# Designing a minibinder against a putative pyridoxamine 5'-phosphate oxidase-related protein

The target is a putative bacterial FMN-binding protein related to pyridoxamine 5'-phosphate oxidase.

Target sequence: MDLTDALTWAAKRKHGVLITIRSDGRPQSSDIVYGIRDGLFEISVTNGRAKTANMRRDPRVVLHLTDPATWSYVSFDARAELSESTKRAGDATSDLMVDYYAAVAGEPHPDLGEYRQAMADEGRLLVRLTPTGAVGQVH

Starting binder sequence: MDRERLAELVRRLIRRMDENFEGDPYARLMAAKQKRRALEALRRRDYEAARRAVRHYYFAYLRPGDDPAAAAVAMDEEVQRLFEEIERMLR

A model of the two together, with the target as the first chain:
Amino acid sequence: MDLTDALTWAAKRKHGVLITIRSDGRPQSSDIVYGIRDGLFEISVTNGRAKTANMRRDPRVVLHLTDPATWSYVSFDARAELSESTKRAGDATSDLMVDYYAAVAGEPHPDLGEYRQAMADEGRLLVRLTPTGAVGQVH
Amino acid sequence: MDRERLAELVRRLIRRMDENFEGDPYARLMAAKQKRRALEALRRRDYEAARRAVRHYYFAYLRPGDDPAAAAVAMDEEVQRLFEEIERMLR
């Protein structure tokens, strides 16, 4: 599968199903909204969710994208790298989350203090997924 | 720029999202703030401020990440069409 073509197609979308590996080897799936920067998928996740714990233990993931309107799908094999969780407003991870929001929204968050505090309250962190392969059918 | 059409699209987007999605507490708080900012900006014909507020209203729900509301908004074709049209008018 041509990974560059798959990423070009994925860049026109926002939603996918992230599949992570539980400690017992069973897959766990969840809906996520992603961004793409520098050929990497980026996702804001909360520290307390099962997907976050799964990726910390085993960074192998699948990101599955479906477009029913065009009878298209692409499934990416990827490896996850996680930032530290936001622990307090003003820490390094809160800076990272501020930068991520600005990249996605095209301008800075209008209420930075409240945003940073929300990132800390939720234990948010940035996950970067490096795609290593793609399988799919696009029309 | 057709200002009446822009105002109509903004109101439609807000109505669609408010009626169909329940965000987490932060999303609800921020969406309410940005909604007020957008509508006030439209009343005073400050279309740059309206554009900024509408974007942040939209991203209050989307906050690209793992929230169920974000996925629901991302999958709503009406929301996506409205947002894209507003963005094109403001470029």
């Amino acid at each position: 599968m041509d990974l560059t073509d798959a990423l070009t197609w994925a860049a026109k979308r926002k939603h996918g199903v992230l599949i992570t590996i539980r400690s017992d080897g069973r897959p766990q799936s969840s809906d996520i909204v992603y961004g793409i920067r520098d050929g990497l998928f980026e996702i804001s996740v909360t520290n307390g969710r099962a997907k976050t714990a799964n990726m910390r233990r085993d960074p192998r993931v699948v990101l599955h994208l479906t477009d029913p309107a065009t009878w298209s799908y692409v499934s990416f094999d990827a490896r996850a790298e996680l930032s530290e969780s936001t622990k307090r407003a003003g820490d390094a991870t809160s800076d990272l989350m501020v930068d991520y929001y600005a990249a996605v929204a095209g301008e800075p968050h209008p209420d930075l203090g409240e945003y940073r505090q929300a990132m800390a309250d939720e234990g948010r962190l940035l996950v970067r997924l490096t795609p290593t392969g793609a399988v799919g059918q696009v029309h | 720029m057709d200002r009446e059409r822009l105002a109509e699209l903004v109101r439609r987007l807000i109505r669609r999202m408010d009626e169909n999605f329940e965000g987490d507490p932060y999303a609800r708080l921020m969406a309410a703030k940005q909604k007020r900012r957008a509508l006030e900006a439209l009343r005073r014909r400050d279309y740059e401020a309206a554009r900024r507020a509408v974007r942040h209203y939209y991203f209050a729900y989307l906050r690209p990440g793992d929230d169920p509301a974000a996925a629901a908004v991302a999958m709503d074709e009406e929301v996506q069409r409205l947002f894209e049209e507003i963005e094109r008018m403001l470029r």

Every structure and every effect on binding described here comes from computation, not experiment.

## Contacts from binder helices 2 and 4

In trial 1, the binder substitution K33->I likely makes a much looser binder than the starting design. K33, in helix 2, forms salt bridges with the target's D111 and E114, whereas uncharged isoleucine only grazes E114. The binder's R51 and D67 also lose salt bridges. This acidic patch appears to need a positive partner.

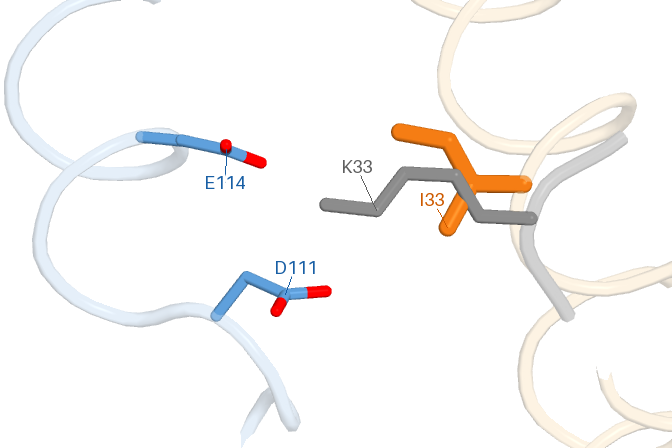
K33->I beside target D111 and E114, with the old side chain gray, the new one orange and target residues blue. Dashes in these pictures mark polar contacts in a single prediction; the description keeps to bonds found in a majority of the models.

In trial 2, the predicted effect of A70->L is to weaken binding. A70, in helix 4, rests against the target's V33. Leucine is larger yet makes less contact there, and the binder's D67 loses its salt bridges to target R49 and R124. The extra bulk may disturb a close fit, so the starting design remains the current lead.

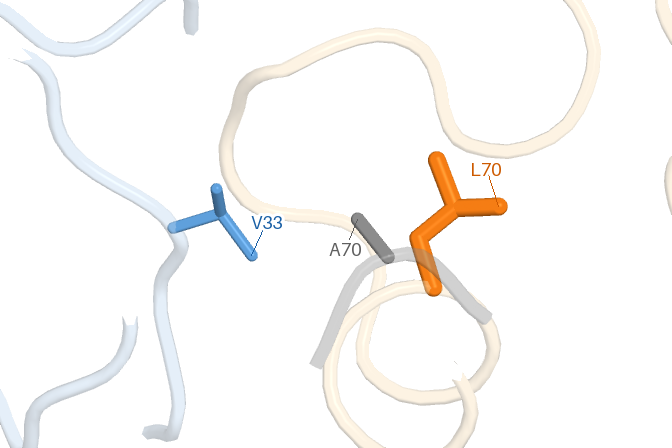
A70->L beside target V33.

With M75->R in trial 3, the modelled interaction is reinforced. Arginine keeps methionine's contact between helix 4 and the target's H15, and adds a salt bridge to target D31. The binder's D66 also gains a hydrogen bond to target T46. A long side chain with a positive tip plausibly suits a site that offers both a ring and an acid. This variant becomes the current lead.

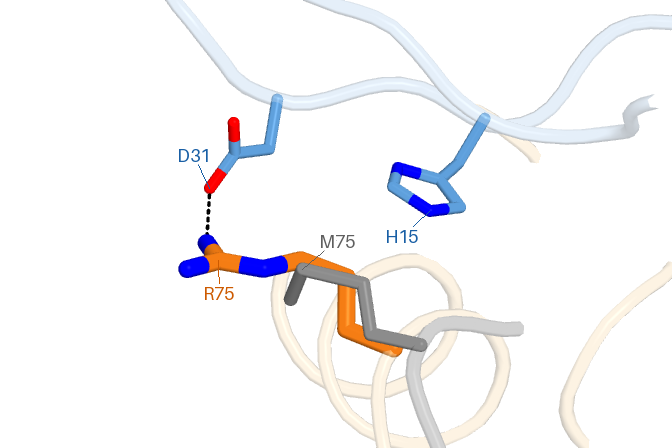
M75->R beside target H15 and D31.

## Helix 3 and the adjoining loop

In trial 4, H56->Q/A71->G likely makes a much looser binder than the current lead. H56, in helix 3, lies against the target's Y101, E107 and P110 and hydrogen-bonds to the first two. Glutamine keeps only the Y101 hydrogen bond and the P110 contact. In helix 4, glycine gives up alanine's packing against target D31 and may also destabilize the helix. Either substitution could be responsible, and neither is kept.

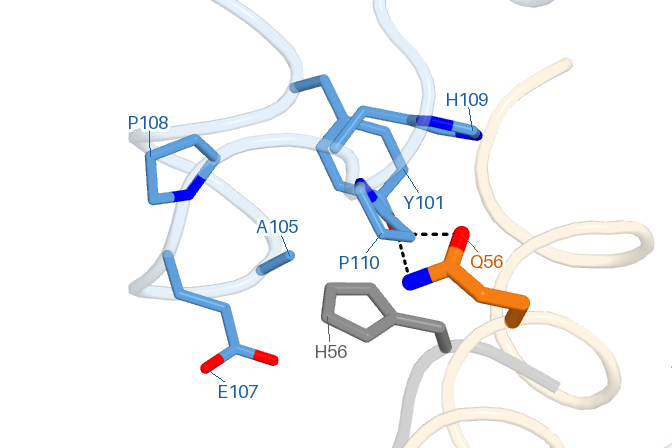
H56->Q among target residues including Y101, E107 and P110.

In trial 5, the computed effect of Y58->Q is to weaken binding greatly. Both side chains at this helix 3 position merely brush the target's K14, so direct contacts do not explain the result. Elsewhere, the binder's Q34 loses its hydrogen bond to target D111, and its R55 and H56 lose polar links to target E107. The tyrosine, which stays, may help hold the binder's helices in place.

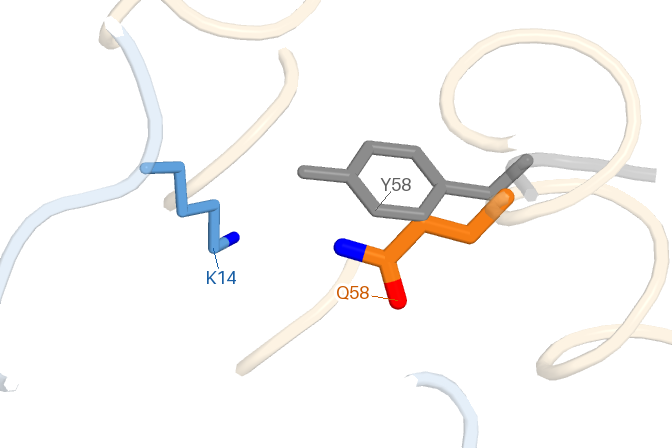
Y58->Q beside target K14.

With R51->N in trial 6, the predicted interaction is severely undermined. R51 reaches from helix 3 to form a salt bridge with the target's loop residue E107. Asparagine, shorter and neutral, finds no lasting partner. The binder's D66 gains a salt bridge to target K51 but loses its hydrogen bond to T46. Reach and charge both seem to matter, and arginine is retained.

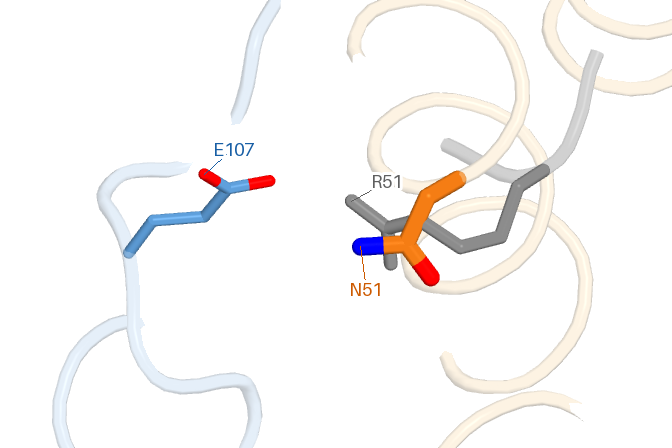
R51->N near target E107.

In trial 7, A27->I/R51->F likely makes a far looser binder than the current lead. Position 27, in helix 2, has no stable contact with the target as either residue. Phenylalanine at 51 loses the bridge to target E107, and the binder's R55 and R63 lose salt bridges too. The result fits a need for positive charge at 51, although I27 may contribute. The pair is discarded.

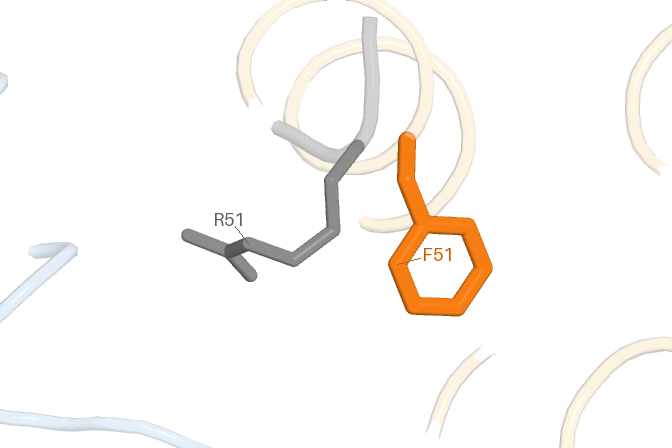
R51->F with the old binder laid onto the new pose, where no target residue is close enough to be drawn.

In trial 8, the expected effect of G65->A is to weaken binding sharply. G65, in the loop after helix 3, makes backbone hydrogen bonds with the target's strand residues V33 and S44. The alanine variant cannot be placed reliably on the target, so its contacts are unknown. Glycine permits tight approaches and unusual backbone angles, either of which a methyl group could obstruct. G65 stays.

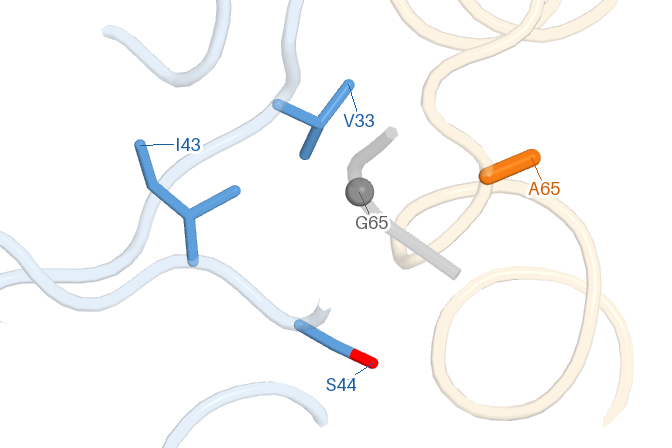
G65->A near target V33, I43 and S44, with the variant laid onto the earlier design's pose.

## In and around helix 2

With D24->T in trial 9, the modelled interaction is reinforced. D24, in the loop before helix 2, forms a salt bridge with the target's R124 but also lies near the like-charged E122. Neutral threonine makes only glancing contact with both. Relief of repulsion may outweigh the lost bridge, even though the binder's R55, H56 and R63 also give up polar contacts. This variant becomes the current lead.

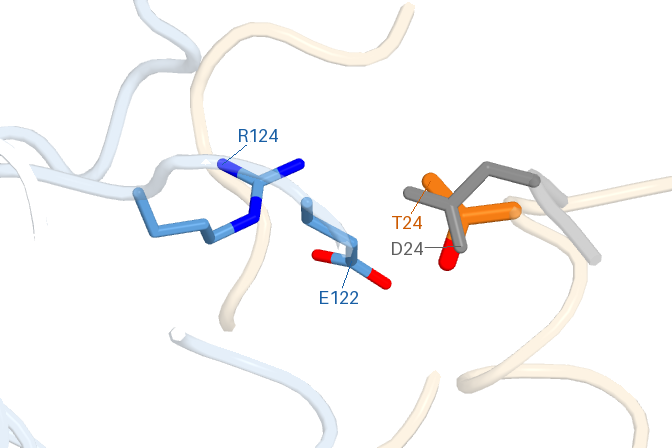
D24->T beside target E122 and R124.

In trial 10, Y26->L likely makes a looser binder than the current lead. Y26, in helix 2, lies along the target's helical residues E114, Y115 and A118 and hydrogen-bonds to H109 and E114. Leucine keeps only the A118 contact, and the binder's G65 and D66 each lose a hydrogen bond. A branched, nonpolar side chain may cover this partly polar surface poorly, and it is not adopted.

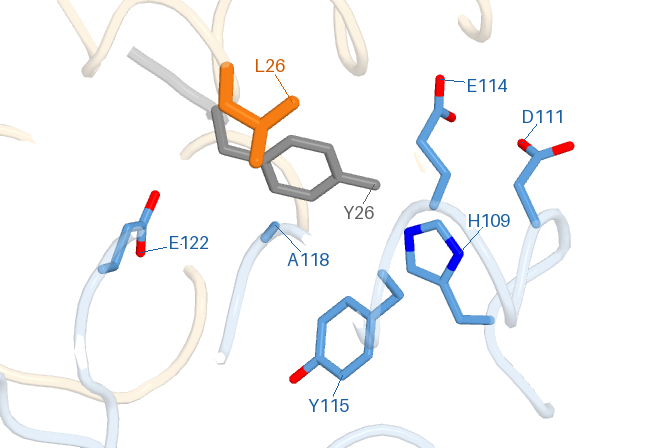
Y26->L among target residues including H109, E114, Y115 and A118.

In trial 11, the predicted effect of Y26->H is to leave binding about as it is. Histidine loses tyrosine's hydrogen bonds but still sits against the target's Y115 and A118. Those bonds therefore seem dispensable when a flat, polar ring preserves enough of the packing. The current lead keeps Y26.

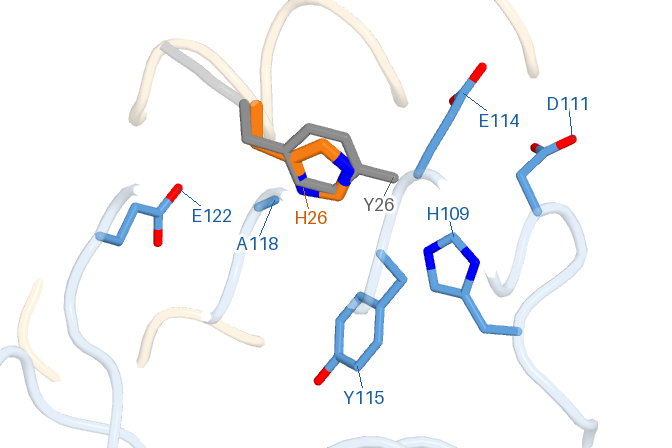
Y26->H among target residues including H109, E114, Y115 and A118.

With M30->F in trial 12, the computed interaction is essentially undisturbed. M30, in helix 2, contacts the target's Y101 and H109. Phenylalanine keeps these contacts and adds P110, but the binder's F59 loses touch with target Y101. Gain and loss may cancel, and M30 is retained.

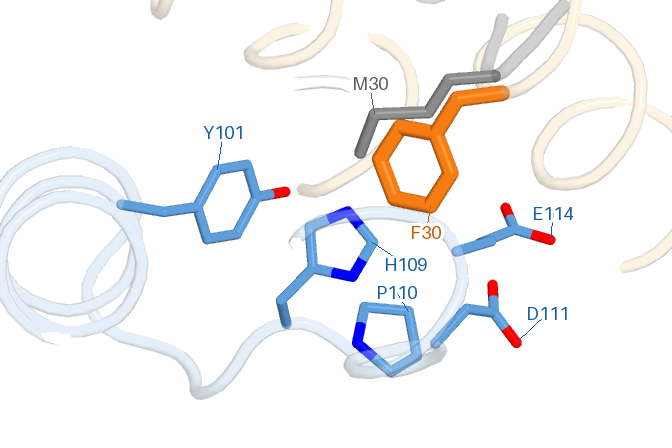
M30->F among target residues including Y101, H109 and P110.

## The target's helical and strand surfaces

In trial 13, F59->M/R63->Y likely makes a tighter binder than the current lead. Both positions lie toward the end of helix 3. Methionine keeps phenylalanine's contacts with the target's Y101 and A105 but releases V104. R63 hydrogen-bonds to target Y100 and leans on Y101 and V104, whereas tyrosine nestles against V33, Y100 and V104. The binder's H56 also regains its hydrogen bond to target E107. An aromatic ring beside a flexible methionine may fit this largely hydrophobic surface better, though their contributions cannot be separated. Both substitutions enter the current lead.

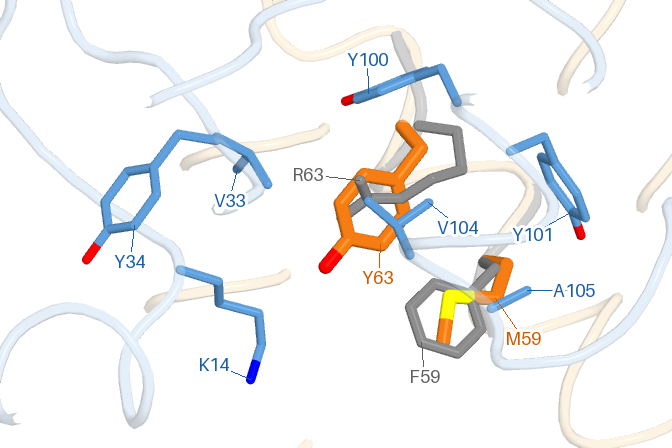
F59->M/R63->Y among target residues including V33, Y100, Y101, V104 and A105.

In trial 14, the expected effect of Y26->R is to leave binding roughly unchanged. Arginine gives up tyrosine's contacts with the target's H109, E114 and Y115, but keeps A118, reaches E122 and forms a salt bridge with D121. Like histidine, it offers a flat, polar group and touches more of the target helix than leucine does, which may explain why both are tolerated. Y26 stays.

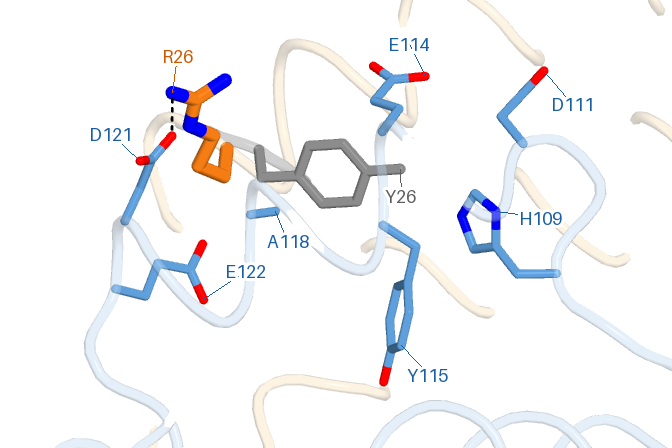
Y26->R among target residues including Y115, A118, D121 and E122.

With D66->H in trial 15, the predicted interaction is undermined. The binder's loop residue D66 forms salt bridges with the target's R49 and R124, hydrogen-bonds to T46 and pairs its backbone with S44. Histidine loses these bonds, as well as the neighboring G65 bond to S44. New hydrogen bonds to target R49 and K51 apparently cannot replace a negative charge in this basic site, so aspartate is kept.

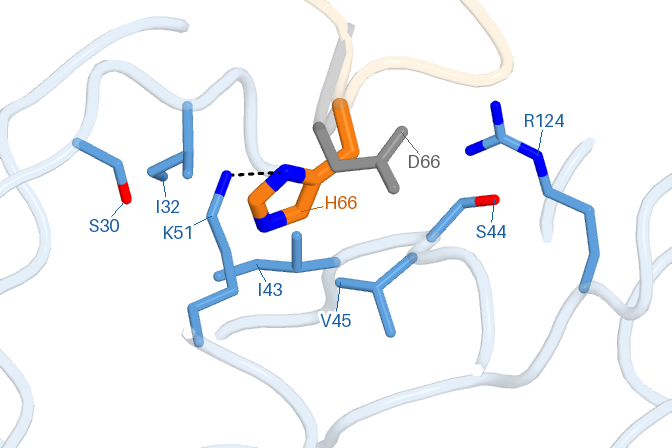
D66->H among target residues including S44, V45, K51 and R124.

In trial 16, D66->M likely makes a much looser binder than the current lead. Methionine keeps the backbone bond to the target's S44 and settles against I32, I43, V45 and K51. However, the salt bridges, the hydrogen bonds to target T46 and the bond between binder G65 and target S44 all disappear. As with histidine, new packing seems a poor exchange for the carboxylate, and D66 stays.

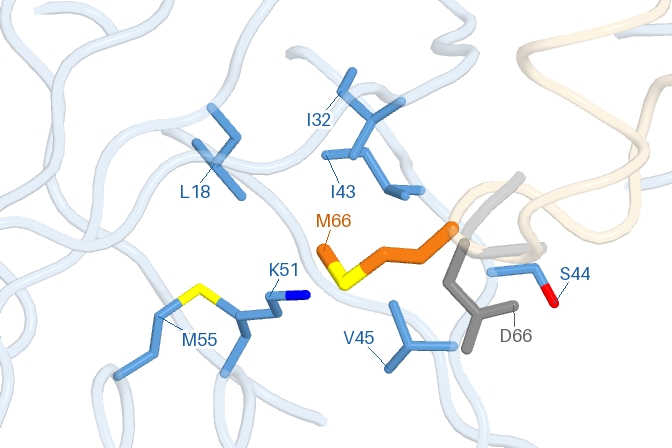
D66->M among target residues including I32, I43, V45 and K51.

## What the target wants from a binder

The best design comes from trial 13 and carries D24->T/F59->M/R63->Y/M75->R. It is predicted to bind far better than the starting design, and its interface is modelled with confidence.

Final binder sequence: MDRERLAELVRRLIRRMDENFEGTPYARLMAAKQKRRALEALRRRDYEAARRAVRHYYMAYLYPGDDPAAAAVARDEEVQRLFEEIERMLR

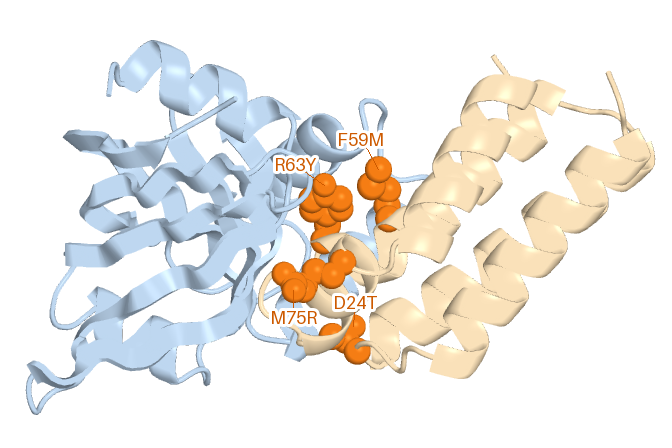
The whole final complex, with the target pale blue, the binder pale orange and side chains that differ from the start as orange spheres.

The predictions favor matching the target's charged patches. Binder K33, joined by R37, meets the acidic D111 and E114 patch, R51 pairs with target E107, and D66 answers target R49 and R124. Arginine is also favored at binder position 75 beside target H15, although its bridge to D31 is absent from the final model.

Around the target's V33, Y100, Y101, V104 and A105, the predictions favor the binder's M59 and Y63 together, with H56 nearby. They also favor glycine at 65 and alanine at 70, where the binder approaches the target's strands, and Y58 despite its scant contact. Binder position 26 accepts tyrosine, histidine or arginine, and position 30 accepts methionine or phenylalanine.

The changes to avoid, on these predictions, are removing the charge at binder positions 33, 51 or 66, adding bulk at 65 or 70, placing leucine at 26, and combining Q56 with G71. Position 24, near the target's E122, is better served by neutral threonine than by aspartate.